The target is a GrpB family protein from Gammaproteobacteria.

Target sequence: MRERSREQGMYIYPYNHDWPHDFQEEAKLIRSIYVGSIQLNHIGSTAVEGLCAKNCIDILGVVTNLEDVRENLQNLERIGYHHKGSYGIEGRAYFSKQKRKVHFHIFPVGHHAIRTHLGFVETMCANPSLVQKLNKLKTQLHSKYPQDKDAYQKEKAVFYAEIQKKL

Starting minibinder sequence: MEEEEMKEEFLELLEDLGENPIDSEEIAEELYEILVKFGYKFSKKDLYEFFFKAYELAKESKDKEVKELLLIIAFFIWFFISAREEKE

Co-folded model of the target and the binder:
């Protein structure tokens, strides 16, 4: 039985071999409706084989001219991508999709964030020892320090039990 | 605010880590502790500033251990960015 993702989306999962397939499905969907040229890359933690991560696919879109994204806002909305502007990063067009958690980041060619996102993934994929160190540190973080999410889950379970008792 | 004071300390520690190969593991542990306590509290703008800075310092570093520690810290910051962007 698949463990349900929690409302807050804070859980770390072991590397899921479906994540590359999830990216490919979303990239195919985006290409099918996107008018114009766009390069799509899998970035973020789910792009790094063996790395534990949140179940959220990060997609990097590279375009020649960021203005072309304006003509695609409705097309992207129709497949579930909600536009949030730059969302705090100058020169970015940012979209989120909630049903399959996807963060979609679009930058124009030459933007420094492109090299950062791609370079970071390449570096992690080339260094399995770093991946293992990160997995250990994420596990220690999740288990060692107080977690509002875990307290929230326990309180919610107690609340349900009390409601059922009153039936 | 505690998180505003921690922002300045975090940035200072990142610079110190980039410059101090001898103390690098100790400085990295301080950075981990700040992320554990304040990572969910930092603003998204601040987390992105930390991420770009950590990665740029890692690229500039000539010390392999310092470079590795900065990449690990950048990756942890990315975890908190993802969580923050999901909430907003």

All structures and binding outcomes here are computed predictions, and none is an experimental measurement.

## Mutant 1

In helix 3 of the binder, F51 rests on target T116 and F52 on target H112, A113 and T116, while E68 in helix 4 forms a salt bridge with target K133. What follows from F to H at position 51, F to S at position 52 and E to M at position 68?

The combination is predicted to be severely damaging, so the starting design remains the incumbent. The mutant cannot be placed reliably on the target. Making two packing residues polar while removing a charge pair may cost too much at once.

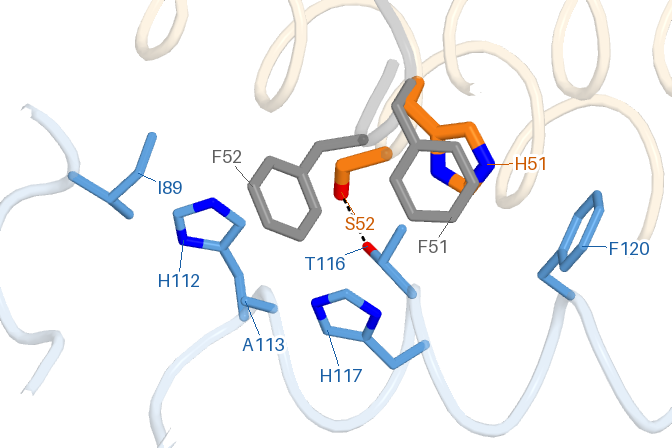
The replacements at binder positions 51 and 52 near target H112, A113 and T116, with old side chains gray, new ones orange and target residues blue. Here and below, any dashes link polar atoms that lie close in one sampled model; the discussion ignores those that don't recur across predictions.

## Mutant 2

Binder E33 has no steady partner, whereas E86, late in helix 4, pairs with target K54 and K101. How does the design fare with E to K at position 33 and E to D at position 86?

It outperforms the incumbent in silico, and both replacements carry forward. Binder K33 makes no lasting contact, but D86 keeps both salt bridges and adds a hydrogen bond to target H103. The shorter acid probably fits this basic patch better.

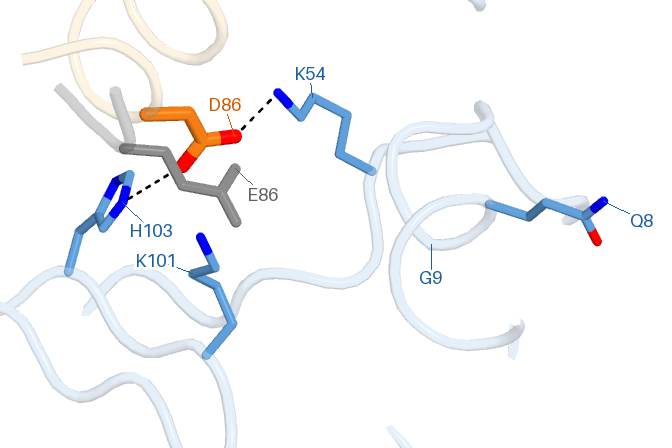
E to D at position 86, with target K54, K101 and H103.

## Mutant 3

What happens with K to Q at position 41, which has no regular target contact, and E to L at position 68, which pairs with target K133?

This mutant underperforms badly in silico and is dropped. No trustworthy structure emerges. Leucine cannot form a salt bridge, which may matter, although its effect is not separated from that of the glutamine.

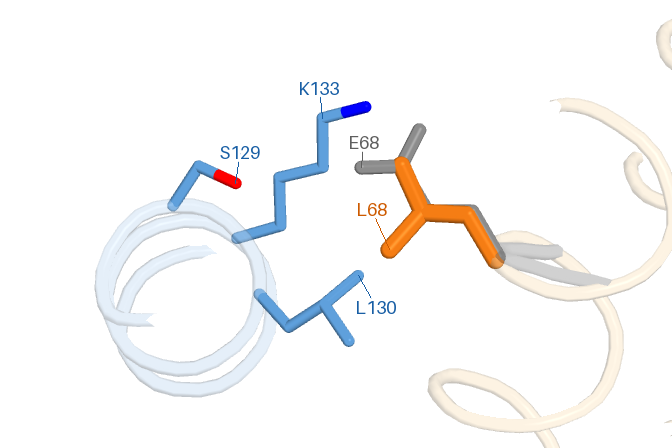
E to L at position 68, overlaid on the earlier pose near target L130 and K133.

## Mutant 4

Along binder helix 4, E68 pairs with target K133, F75 lies against target L51 and L134, and E85 meets target Y87, Y94 and R92. What comes of E to R at position 68, F to R at position 75 and E to A at position 85?

The set is predicted to be highly damaging and is discarded. Its binding geometry is uncertain. Plausible costs include an arginine facing a lysine, a charge among leucines and a lost salt bridge to target R92.

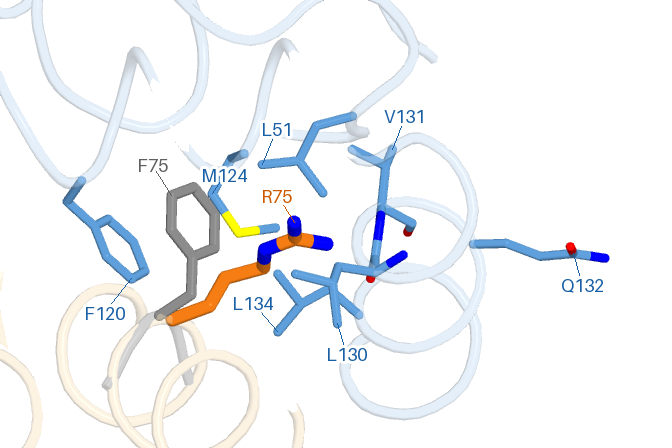
F to R at position 75, overlaid on the earlier pose near target L51, F120 and L134.

## Mutant 5

Binder V36 in helix 2 lacks a steady contact, while D86 engages target K54, K101 and H103. What is the effect of V to W at position 36 with D to K at position 86?

The mutant greatly underperforms in silico, so the incumbent stays. There is no dependable pose to inspect, but a lysine facing two target lysines would likely be repelled. The bulky tryptophan could also contribute.

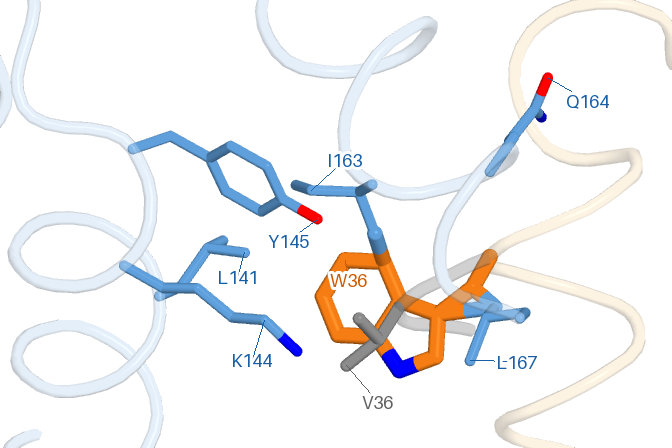
V to W at position 36, with target L141, Y145 and I163.

## Mutant 6

Binder E85 forms a salt bridge with target R92 and leans on target Y87 and Y94, and K87 in the binder's tail lies near the like charge of target K149. How do E to V at position 85 and K to Q at position 87 turn out?

Together they are predicted to be very damaging, and neither is kept. No convincing complex is modelled. Losing the salt bridge may outweigh any relief from separating two positive charges.

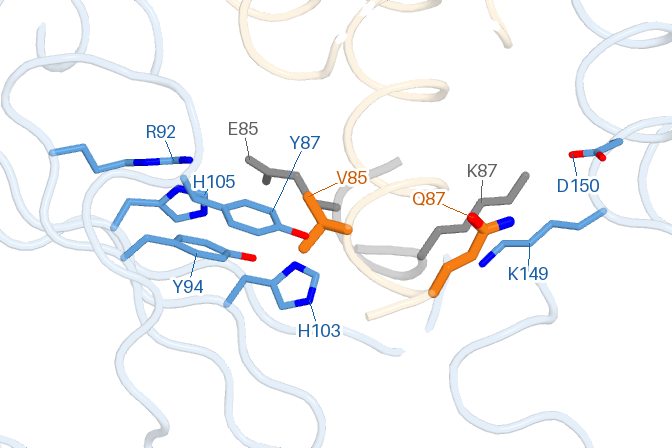
The replacements at binder positions 85 and 87, with target Y87, R92, Y94 and K149.

## Mutant 7

Binder Y48 in helix 3 covers target I89 and hydrogen-bonds to target R92, while F76 in helix 4 only grazes target L134. What results from Y to M at position 48 and F to K at position 76?

The mutant underperforms by a wide margin in silico and is set aside. Its placement is unresolved. Methionine lacks the tyrosine hydroxyl, and lysine brings charge toward a nonpolar surface, so either could be responsible.

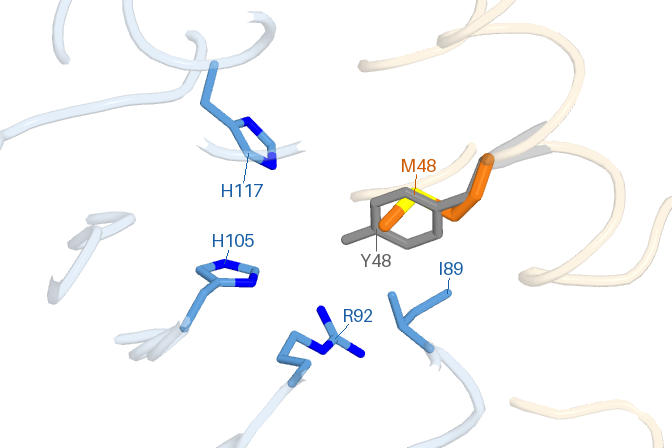
Y to M at position 48, overlaid on the earlier pose near target I89 and R92.

## Mutant 8

Binder E29 and K45 have no consistent partners, and F52 sits against target H112, A113 and T116. What do E to A at position 29, K to E at position 45 and F to A at position 52 do?

The trio is predicted to be advantageous and enters the incumbent. Binder A29 brushes target Q164, E45 reaches target I89 and the backbone of target E90, and A52 still touches target T116. Binder Y48 switches its hydrogen bond from target R92 to H117. A smaller residue at position 52 may let helix 3 settle differently, though the credit cannot be divided.

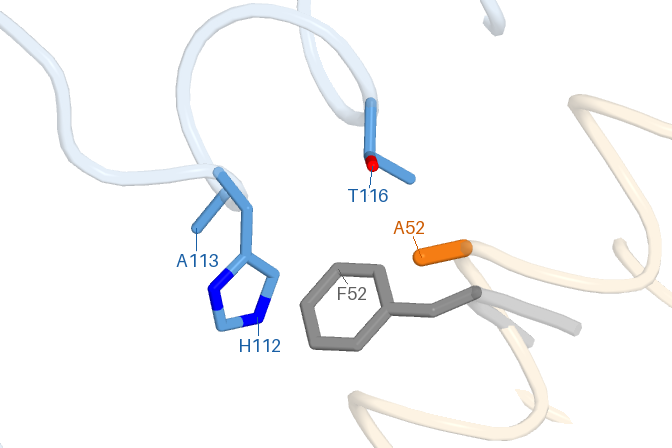
F to A at position 52, with target H112, A113 and T116.

## Mutant 9

Binder K33 skims target Q164, E56 pairs with target R115, and F75 nestles among target L51, F120, L134 and K138. What follows K to R at position 33, E to D at position 56 and F to G at position 75?

They are predicted to be tolerated, with about the same result, and the incumbent is retained. Binder R33 has no steady contact, D56 preserves the salt bridge, and G75 only just reaches target F120 and L134. The binder shifts and gains contacts with target M10 and L130, perhaps offsetting the missing ring.

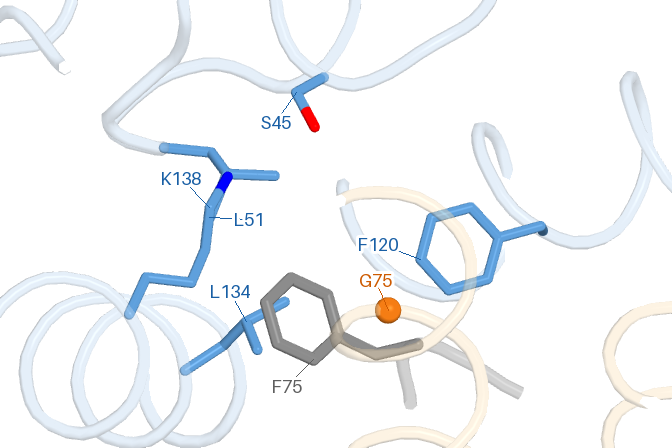
F to G at position 75, with target L51, F120, L134 and K138.

## Mutant 10

In binder helix 4, L71 contacts target T123 and L130, and F79 contacts target I12. How does a mutant with L to K at position 71 and F to L at position 79 compare?

It underperforms heavily in silico and is not adopted. Without a reliable structure the cause is open, but a lysine in the leucine's largely nonpolar site is a reasonable suspect.

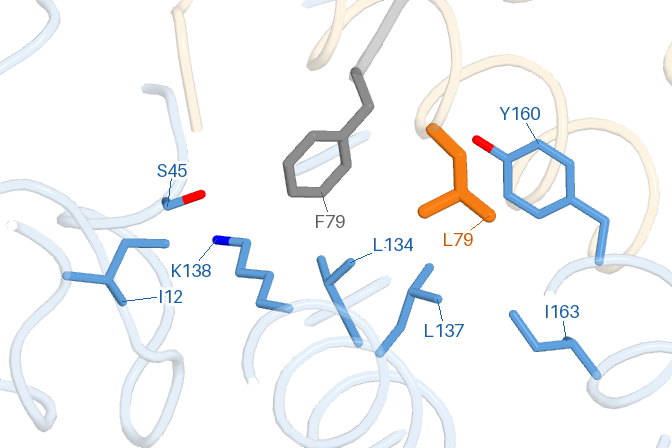
F to L at position 79, with target I12, L134 and K138.

## Mutant 11

Binder V36 lightly touches target A157. Binder K44 hydrogen-bonds to the backbone of target Y87, meets target I89 and lies near the positive target R92. What happens with V to F at position 36 and K to L at position 44?

The pair is predicted to be advantageous and is carried forward. Binder F36 spreads over target K156, F159 and Y160, while L44 lies on target Y87 and I89. The gain may come from anchoring helix 2 on an aromatic patch, from removing a repulsion in helix 3, or from both.

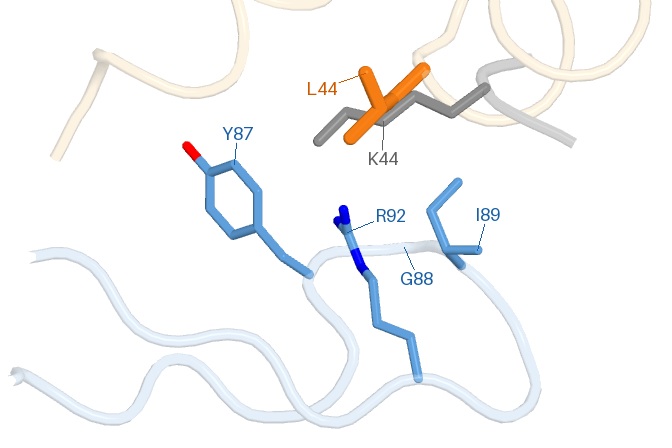
K to L at position 44, with target Y87, I89 and R92.

## Mutant 12

Binder E25 grazes target L167, E85 engages target Y87, R92 and Y94, and E88 makes a salt bridge to target K84 and a hydrogen bond to target Q98. What comes of E to D at position 25, E to D at position 85 and E to Q at position 88?

This mutant underperforms in silico, leaving the incumbent in place. Binder D25 changes little, D85 holds target R92 and Y94 but loses target Y87, and Q88 makes neither polar link. These losses probably add up, conservative as the replacements look.

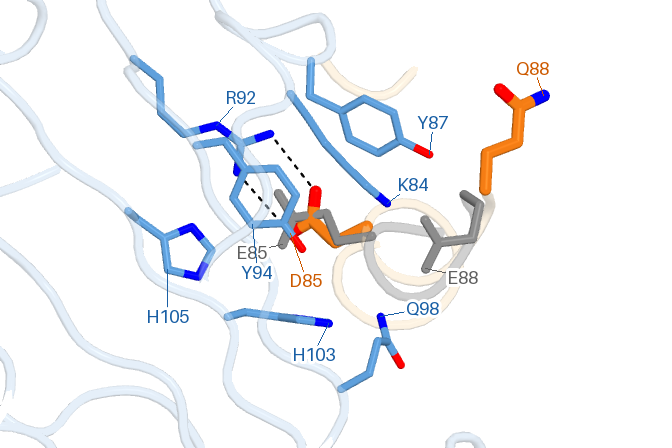
The replacements at binder positions 85 and 88, with target K84, Y87, R92 and Q98.

## Mutant 13

Binder F79 and A83 in helix 4 both touch target M10, and F79 also meets target I12. What is the effect of F to G at position 79 with A to D at position 83?

The mutant outperforms the incumbent in silico and takes its place. Binder G79 makes only slight contact with target K156, but D83 forms salt bridges with target K54 and K156. Removing the ring may give the new acid access to these lysines.

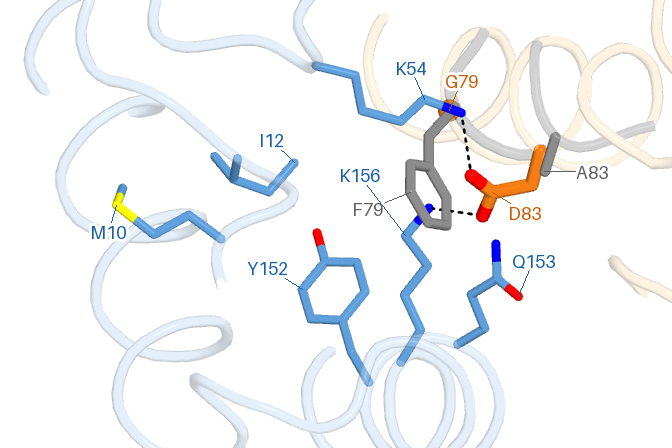
The replacements at binder positions 79 and 83, with target M10, I12, K54 and K156.

## Mutant 14

On binder helix 3, L44 contacts target Y87 and I89, F51 contacts target T116 and F120, and A52 contacts target T116. How do L to F at position 44, F to K at position 51 and A to G at position 52 fare?

They are predicted to be strongly damaging and are dropped. Binder F44 still covers the target loop, but K51 and G52 scarcely reach target T116, and binder Y55 loses it too. Weaker packing around target T116 and F120 is the likely cause.

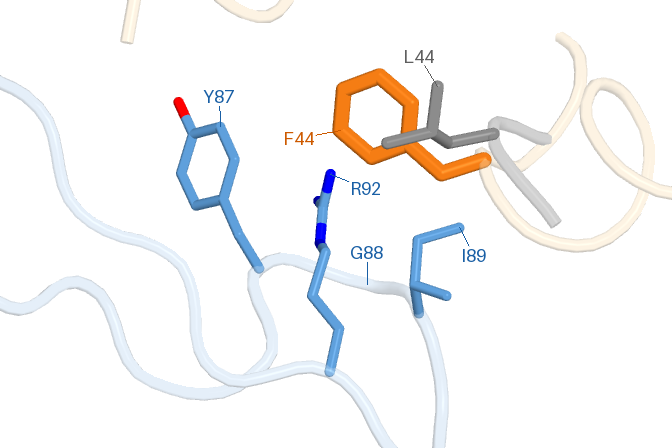
L to F at position 44, with target Y87, G88 and I89.

## Mutant 15

Binder E25 brushes target L167, Y32 rests on target Q164 and L167, and F75 meets target L51, F120, L134 and K138. What results from E to P at position 25, Y to L at position 32 and F to A at position 75?

In silico this mutant outperforms the incumbent, and all three replacements stay. Binder P25 sits against target L167, L32 against target I163, and A75 against target F120 and L134. Binder I72 moves from target L134 to L137, while binder F76 takes up target L134. Neighbors seem able to compensate for the ring, consistent with the tolerated glycine in mutant 9.

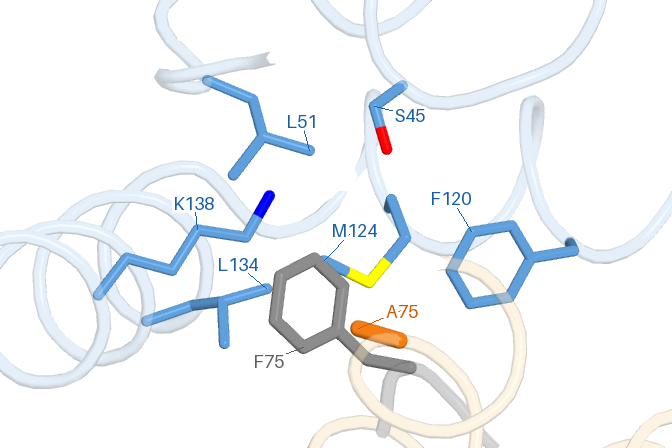
F to A at position 75, with target L51, F120 and L134.

## Mutant 16

What happens with M to A at position 6, a helix 1 site without steady target contact, and L to Q at position 69, a helix 4 site touching target L167?

The pair is predicted to be tolerated but brings no clear gain, so the incumbent stands. Binder A6 remains unengaged, while Q69 keeps the contact with target L167 and hydrogen-bonds to its backbone. That bond may merely repay the cost of taking an amide out of water.

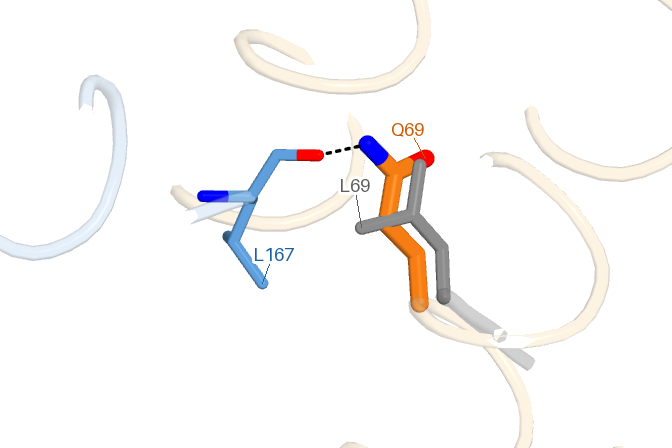
L to Q at position 69, with target L167.

## Mutant 17

Binder F36 lies among target Y152, F159 and Y160, Y40 has no regular partner, and F51 covers target T116 and F120. What follows F to A at position 36, Y to L at position 40 and F to M at position 51?

The combination is predicted to be damaging and is not kept. Binder A36 reaches only target A157, L40 stays unengaged, and binder K33 stops packing against target Y160. Since M51 retains both partners, the lost aromatic contacts of helix 2 are the likelier explanation.

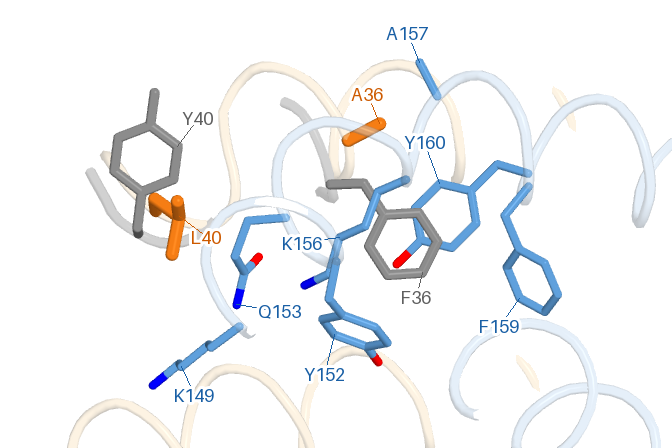
The replacements at binder positions 36 and 40, with target Y152, A157, F159 and Y160.

## Mutant 18

Binder K33 contacts target Y160. Binder E85 pairs with target R92 and touches target Y87 and Y94, close to the like charge of target D58. What do K to Q at position 33 and E to I at position 85 do?

The mutant underperforms sharply in silico, and the incumbent holds. Binder Q33 loses steady contact, while I85 lies against target Y87, Y94 and H103 without a salt bridge. Nonpolar packing apparently cannot stand in for the charge pair, though position 33 may share the blame.

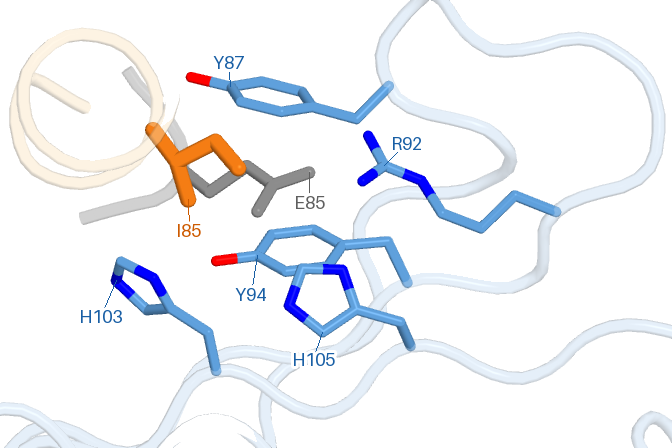
E to I at position 85, with target Y87, R92, Y94 and H103.

## What this target wants

The best design overall is mutant 15, which also carries the replacements of mutants 2, 8, 11 and 13. It far outperforms the start in silico, and its interface is modelled with confidence.

Final sequence: MEEEEMKEEFLELLEDLGENPIDSPEIAAELLKILFKFGYKFSLEDLYEFFAKAYELAKESKDKEVKELLLIIAAFIWGFISDREDKE

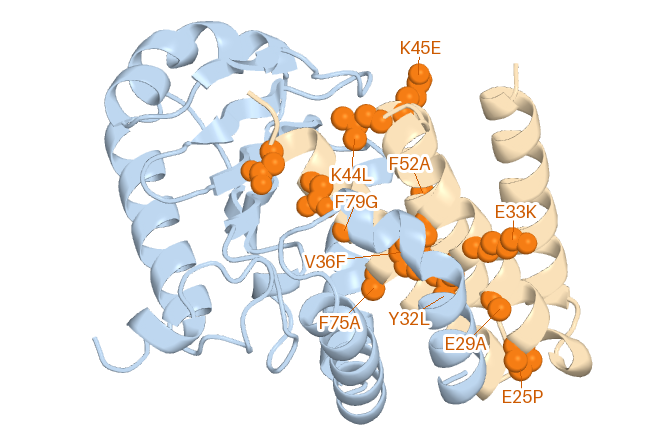
The whole final complex, with the target pale blue, the binder pale orange and side chains that differ from the start as orange spheres.

Every mutant combines replacements, so preferences at single positions are inferences. The predictions favor acids at the end of binder helix 4: D83 for target K54, D86 for target K54, K101 and H103, and a full-length glutamate at position 85 for target R92.

They also favor hydrophobic packing from three binder helices. Helix 2 offers an aromatic F36 to target Y152, F159 and Y160. Helix 3 sets L44 and Y48 against the loop around target I89, and F51 and Y55 against target T116 and F120. Helix 4 lays L71, I72 and F76 along target L130, L134 and L137, with the untested W78 against target H117. Bulk is not needed everywhere, since the best design has small residues at positions 52, 75 and 79.

The predictions disfavor mutants that put positive charge at binder positions 51, 71, 75, 76 or 86, replace E85, or strip the ring from position 36. Binder E68 also seems worth keeping, as every mutant that replaces it underperforms, although its final contact with target L130 does not explain why.